The binder covers the surface of bacterial thioredoxin around its active-site loop, where an exposed tryptophan lies beside loops with accessible backbone groups and a few charged side chains. The binder is a helical miniprotein of 66 residues.

Target sequence: MRDKVIHLSDGDFNTKVLESVKPVLVDFWAEWCGPCKVIAPILDEIAGEYADKLIIGKLNIDNNPETADKYSIRSIPTLGLFKDGELLSKQVGLLSKTELKEFLDKKI

Starting binder sequence: DEARRLLREIERAIEEPNFTLFGSAASRLIELAARRDRRVARRLIDNMTSEAVDFDSFYEIAKELA

All structures and outcomes here reflect how a prediction model sees the interface, and none is a laboratory measurement.

At the start, binder Phe22, Met48, Val53 and Phe55 surround target Trp32, while binder Phe19 lies against target Ile61, Asp62, Pro65 and Ala68. The backbones of binder Glu51, Val53 and Phe55 hydrogen-bond to those of target Leu94, Ile76 and Arg74, respectively. Every substitution is in the binder, and each mutant is compared with its parent, the best design so far.

## Mutant 1

Thr20 to Lys leaves predicted affinity about the same. Both residues form a backbone hydrogen bond to target Asp62, and lysine also rests against that aspartate. The added contact brings no clear gain despite the opposite charges, so the parent stays.

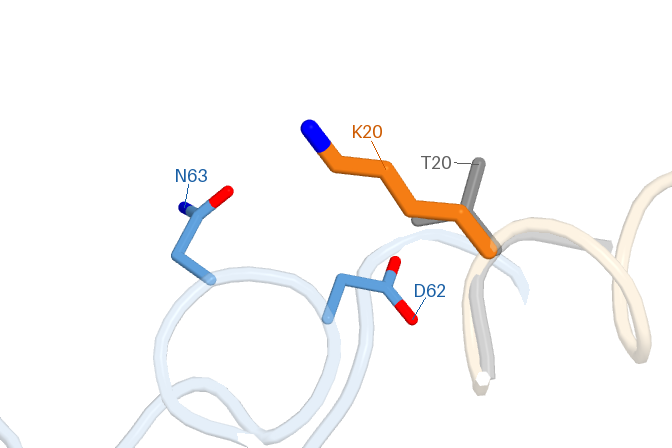
Thr20 to Lys beside target Asp62 and Asn63, with the old side chain gray, the new one orange and target residues blue. The close-ups each come from a single predicted structure, whose polar contacts are dashed; only those that persist from model to model count as bonds in the text.

## Mutant 2

Glu51 to Phe, Phe55 to Gln and Asp56 to Trp make binding far less likely, by the model, and are discarded. In the parent, Phe55 contacts target Trp32, Arg74 and Ile76, and Asp56 forms a salt bridge with Arg74. The mutant cannot be placed reliably. Losing the ring and the charge may contribute, as may the change at backbone-paired position 51.

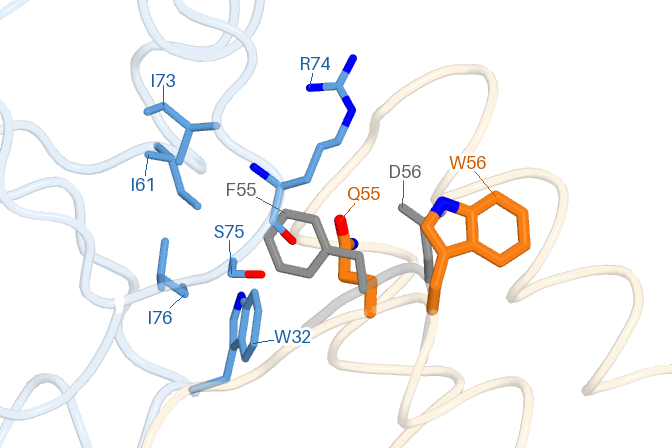
Phe55 to Gln and Asp56 to Trp, with target Trp32, Arg74 and Ile76.

## Mutant 3

With Ile14 to Tyr, predicted affinity falls sharply, and the parent stays. Ile14, in the first helix, only grazes target Arg74, and the mutant has no dependable binding geometry. So slight a contact does not explain the loss; tyrosine may disturb the binder's own packing.

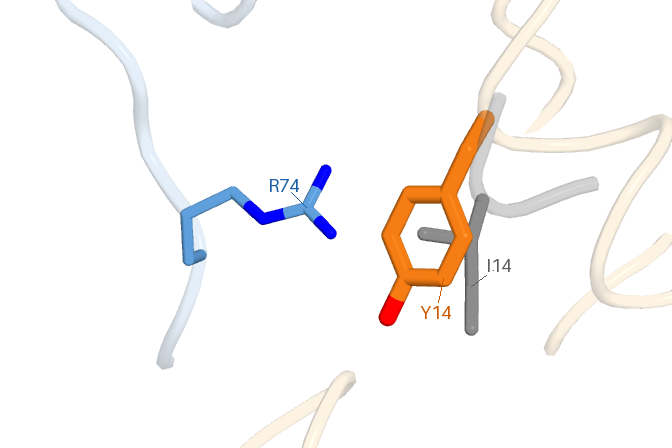
Ile14 to Tyr near target Arg74.

## Mutant 4

Ser50 to Val, Ala52 to Leu and Phe55 to Asn greatly lower predicted affinity and are dropped. The parent's small loop residues Ser50 and Ala52 skim target Pro35 and its surroundings, whereas the mutant's placement is uncertain. Larger side chains may crowd this loop, and asparagine probably cannot replace the ring against target Trp32.

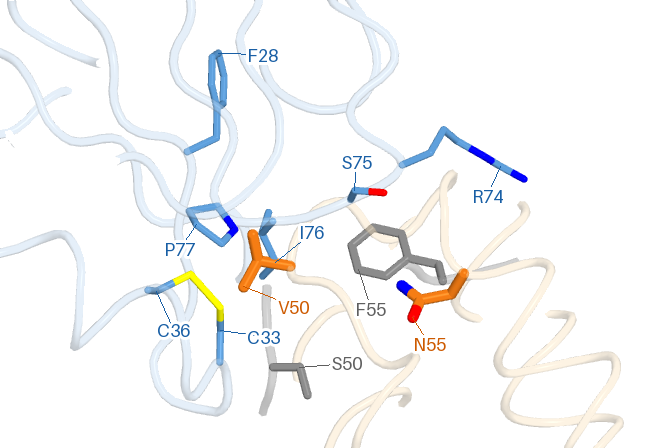
Phe55 to Asn and Ser50 to Val, overlaid on the parent's pose, with target Cys33, Arg74 and Ile76.

## Mutant 5

Pro17 to Lys gives a mutant that is far less likely to bind, by the model, so proline stays. This loop residue sits against target Asp69 in the parent. Although lysine could complement that charge, no convincing complex emerges, suggesting that a long side chain suits the loop poorly.

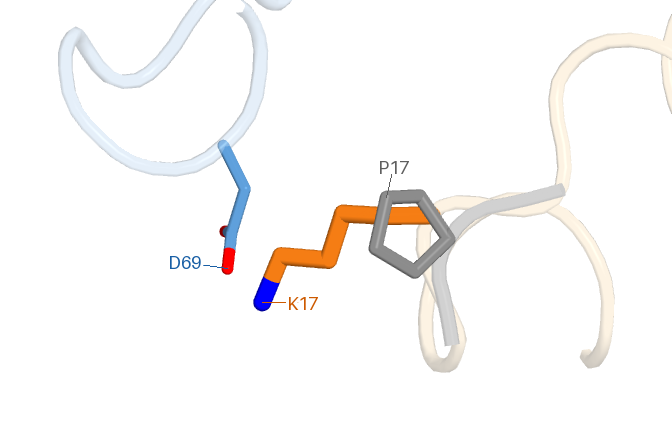
Pro17 to Lys beside target Asp69.

## Mutant 6

With Glu51 to Asn, predicted affinity rises, and this mutant becomes the parent. Glutamate pairs with target Leu94 through its backbone. Asparagine lies against target Gly93 and hydrogen-bonds to the Leu94 backbone, so its short, neutral amide appears well matched to this exposed main chain.

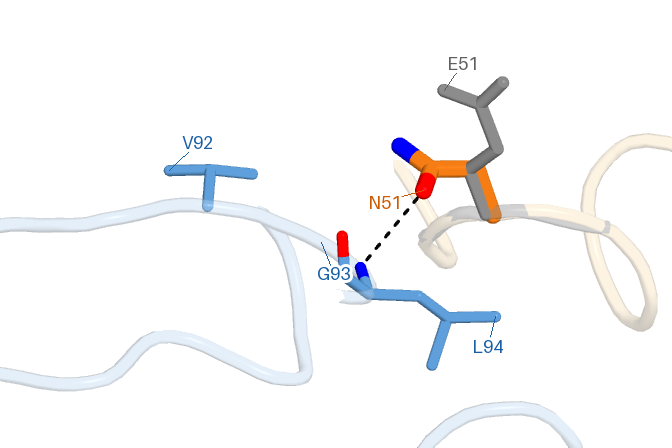
Glu51 to Asn, with target Val92, Gly93 and Leu94.

## Mutant 7

Thr49 to Tyr, Val53 to Trp and Phe55 to Gln cause a large fall in predicted affinity and are not kept. In the parent, Thr49 brushes target Pro35, Val53 fits against target Trp32 and Cys33, and Phe55 also meets Trp32. The model finds no reliable arrangement for the mutant, perhaps because of crowding at 53 and lost nonpolar contact at 55.

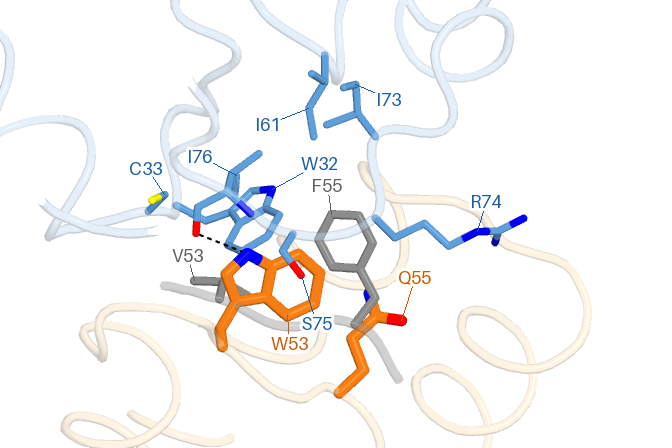
Val53 to Trp and Phe55 to Gln, with target Trp32, Cys33, Arg74 and Ile76.

## Mutant 8

Pro17 to Ala, Thr20 to Lys and Leu29 to Met make the design more likely to bind, by the model, and all are carried forward. Ala17 preserves the contact with target Asp69, Lys20 adds packing against target Asp62, and position 29 has no consistent target contact before or after. Binder Phe55 also gains contact with target Ser75. Lys20 alone was neutral in the starting design, and the gain cannot be assigned to any single substitution.

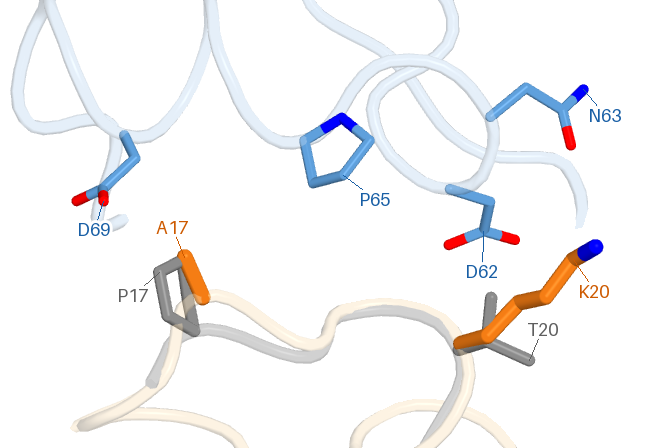
Thr20 to Lys and Pro17 to Ala, with target Asp62, Pro65 and Asp69.

## Mutant 9

After Phe19 to Leu, Val53 to Ala and Asp54 to Gly, predicted affinity falls steeply, so the parent stays. Its Phe19 covers target Ile61, Pro65 and Ala68, its Val53 meets target Trp32 and Cys33, and its Asp54 hydrogen-bonds to target Ser75. The mutant has no well-defined position, plausibly because all three contacting side chains are trimmed.

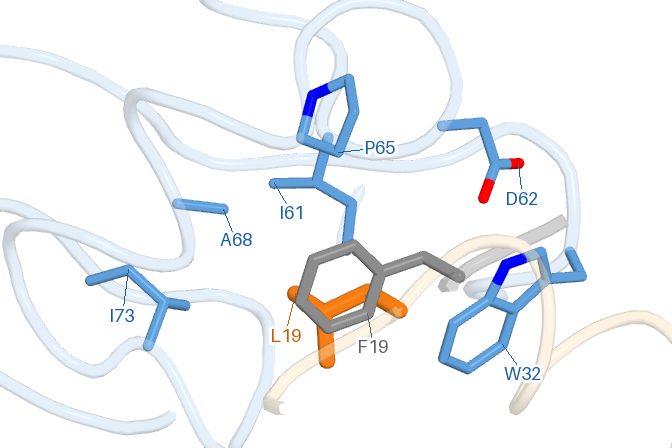
Phe19 to Leu, with target Ile61, Pro65 and Ala68.

## Mutant 10

Phe19 to Trp, Val53 to Trp and Phe55 to Tyr leave the design much less likely to bind, by the model, and are discarded. Each enlarges a residue already packed against the target, and no trustworthy complex results. At least one of these sites may lack room for extra bulk or polarity.

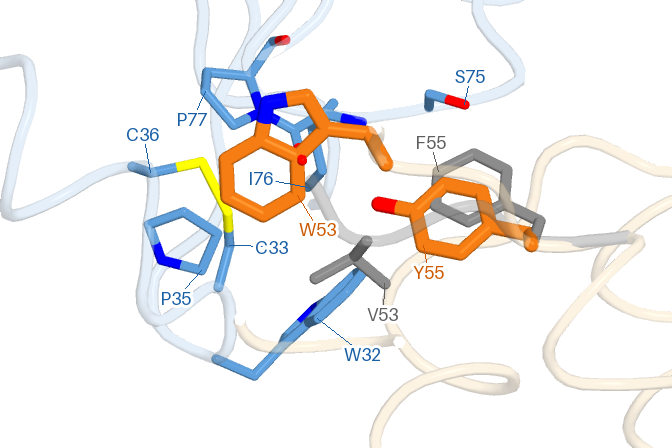
Val53 to Trp and Phe55 to Tyr, overlaid on the parent's pose, with target Trp32, Cys33 and Ile76.

## Mutant 11

Phe22 to Leu raises predicted affinity and gives the new parent. Both side chains reach target Trp32 from the second helix. The unchanged partner leaves the gain unexplained, though leucine may fit more easily among the other binder residues around the indole ring.

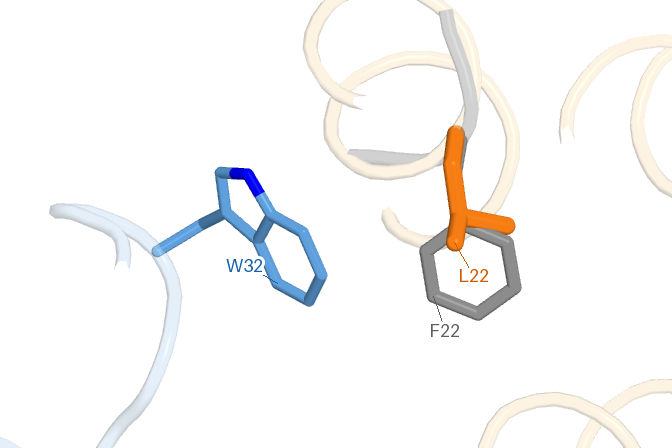
Phe22 to Leu beside target Trp32.

## Mutant 12

With Ala25 to Ile, predicted affinity falls, and alanine stays. Neither residue consistently touches the target, but binder Leu22 loses its contact with target Trp32. The bulkier isoleucine, about one helical turn away, may displace Leu22 or shift the helix.

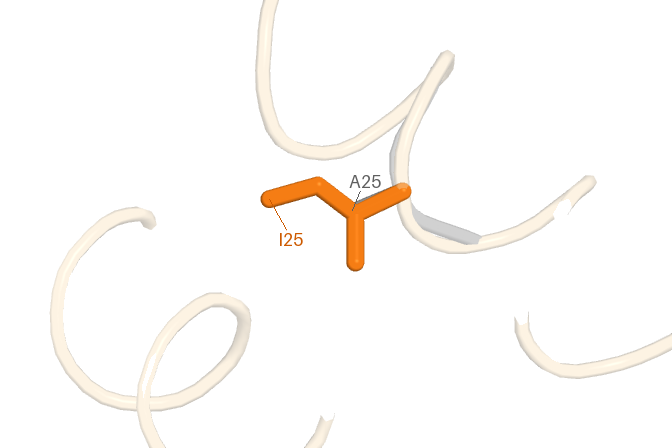
Ala25 to Ile, with no target residue close enough to draw.

## Mutant 13

Ser27 to Glu leaves the design about as likely to bind, by the model, and is not adopted. This second-helix position has no lasting target contact with either residue, which is consistent with its tolerance of added charge.

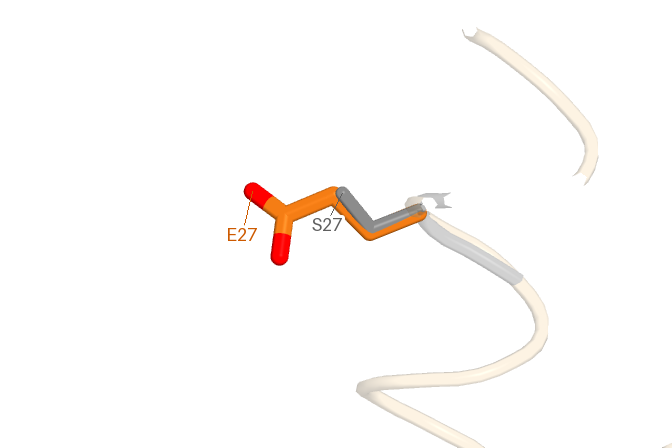
Ser27 to Glu, with no target residue nearby.

## Mutant 14

Met29 to Ile makes binding less likely, by the model, so methionine stays. Neither residue steadily engages the target, so contacts do not explain the result. A beta-branched side chain may suit the second helix less well.

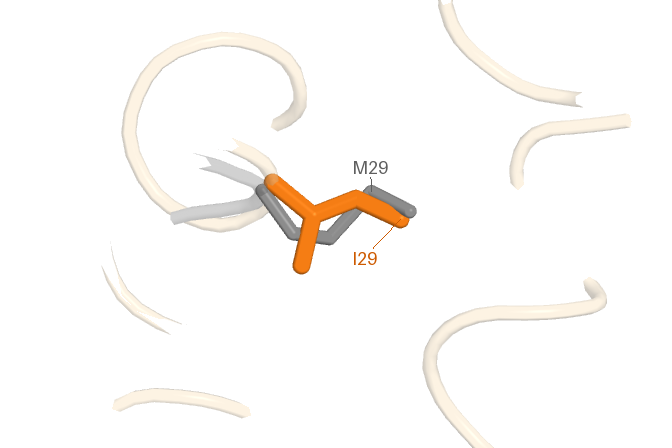
Met29 to Ile, with no target residue in view.

## Mutant 15

Ile14 to Leu, Lys20 to Asp and Val53 to Ile sharply reduce predicted affinity and are dropped. Leu14 still only grazes target Arg74. Asp20 keeps the contacts with target Asp62 but brings like charges together, while Ile53 keeps valine's contacts and adds target Pro35. Binder Phe19 gains a backbone hydrogen bond to target Trp32, and binder Met48 loses one to target Gly34. Charge repulsion, a shifted loop or both could account for the fall.

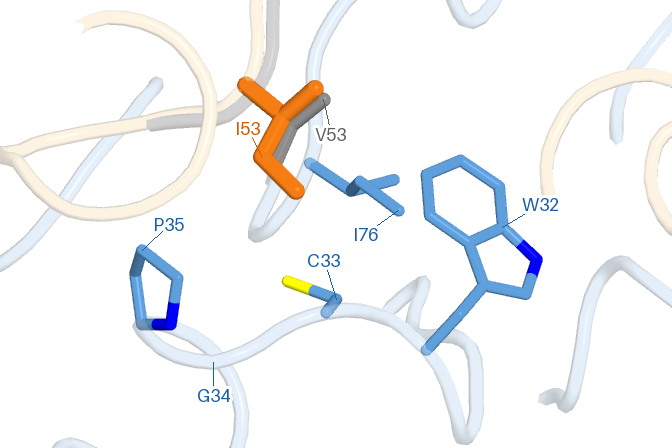
Val53 to Ile, with target Trp32, Cys33, Gly34, Pro35 and Ile76.

## Mutant 16

With Ala66 to Leu, predicted affinity is essentially unchanged, and the parent stays. This C-terminal residue makes no persistent target contact in either form.

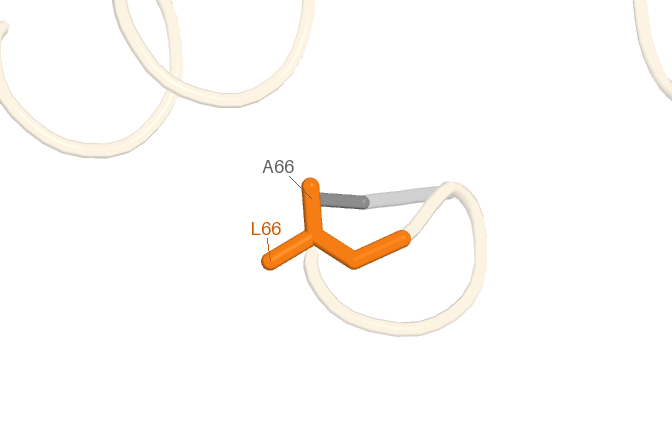
Ala66 to Leu, with no target residue nearby.

## Mutant 17

Phe19 to Lys, Val53 to Trp and Asp56 to Glu make the design far less likely to bind, by the model, and are discarded. The mutant's contacts cannot be read with confidence. Lysine would put charge on the nonpolar patch around target Ile61, tryptophan could crowd target Trp32, and glutamate might alter the salt bridge to target Arg74.

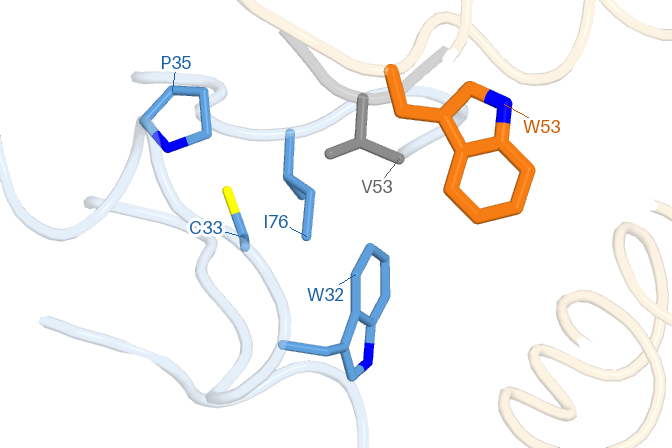
Val53 to Trp, with target Trp32, Cys33, Pro35 and Ile76.

## Mutant 18

Ala17 to Gly produces a large drop in predicted affinity, so alanine stays. The contact with target Asp69 disappears, leaving only a glancing approach to target Pro65. Alongside the proline and lysine results, this suggests a need for a compact side chain that supplies contact and restrains the loop.

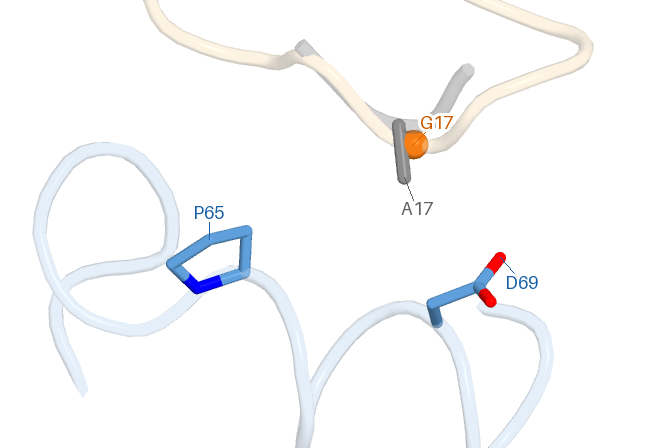
Ala17 to Gly, with target Pro65 and Asp69.

## The final design and the target's preferences

The best design is mutant 11, which carries Pro17 to Ala, Thr20 to Lys, Phe22 to Leu, Leu29 to Met and Glu51 to Asn. By the model, it is far more likely to bind than the starting design.

Final binder sequence: DEARRLLREIERAIEEANFKLLGSAASRMIELAARRDRRVARRLIDNMTSNAVDFDSFYEIAKELA

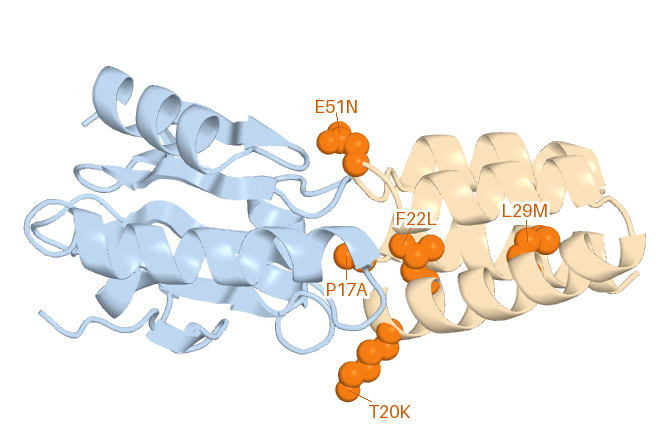
The final complex, with the target pale blue, the binder pale orange and side chains that differ from the start as orange spheres.

The predictions favor a nonpolar cluster around target Trp32, formed by binder Leu22, Met48, Val53 and Phe55, with leucine preferred to phenylalanine at 22. Binder Phe19 covers the neighboring patch of target Ile61, Pro65 and Ala68. Every mutant altering 19, 53 or 55 loses much predicted affinity, although each has several substitutions, so the individual requirements remain inferences.

The favored design also pairs the backbones of binder Met48, Asn51, Val53 and Phe55 with target Gly34, Leu94, Ile76 and Arg74, respectively, and the short amide at 51 adds a further bond to Leu94. Binder Asp54 and Asp56 supply polar partners for target Ser75 and Arg74. Alanine or proline suits position 17, and lysine or threonine suits 20.

The predictions disfavor glycine or lysine at 17, tyrosine at 14 and, less certainly, a negative charge at 20. They also disfavor isoleucine at 25 or 29, where the side chains lie outside the interface but may help hold it in shape.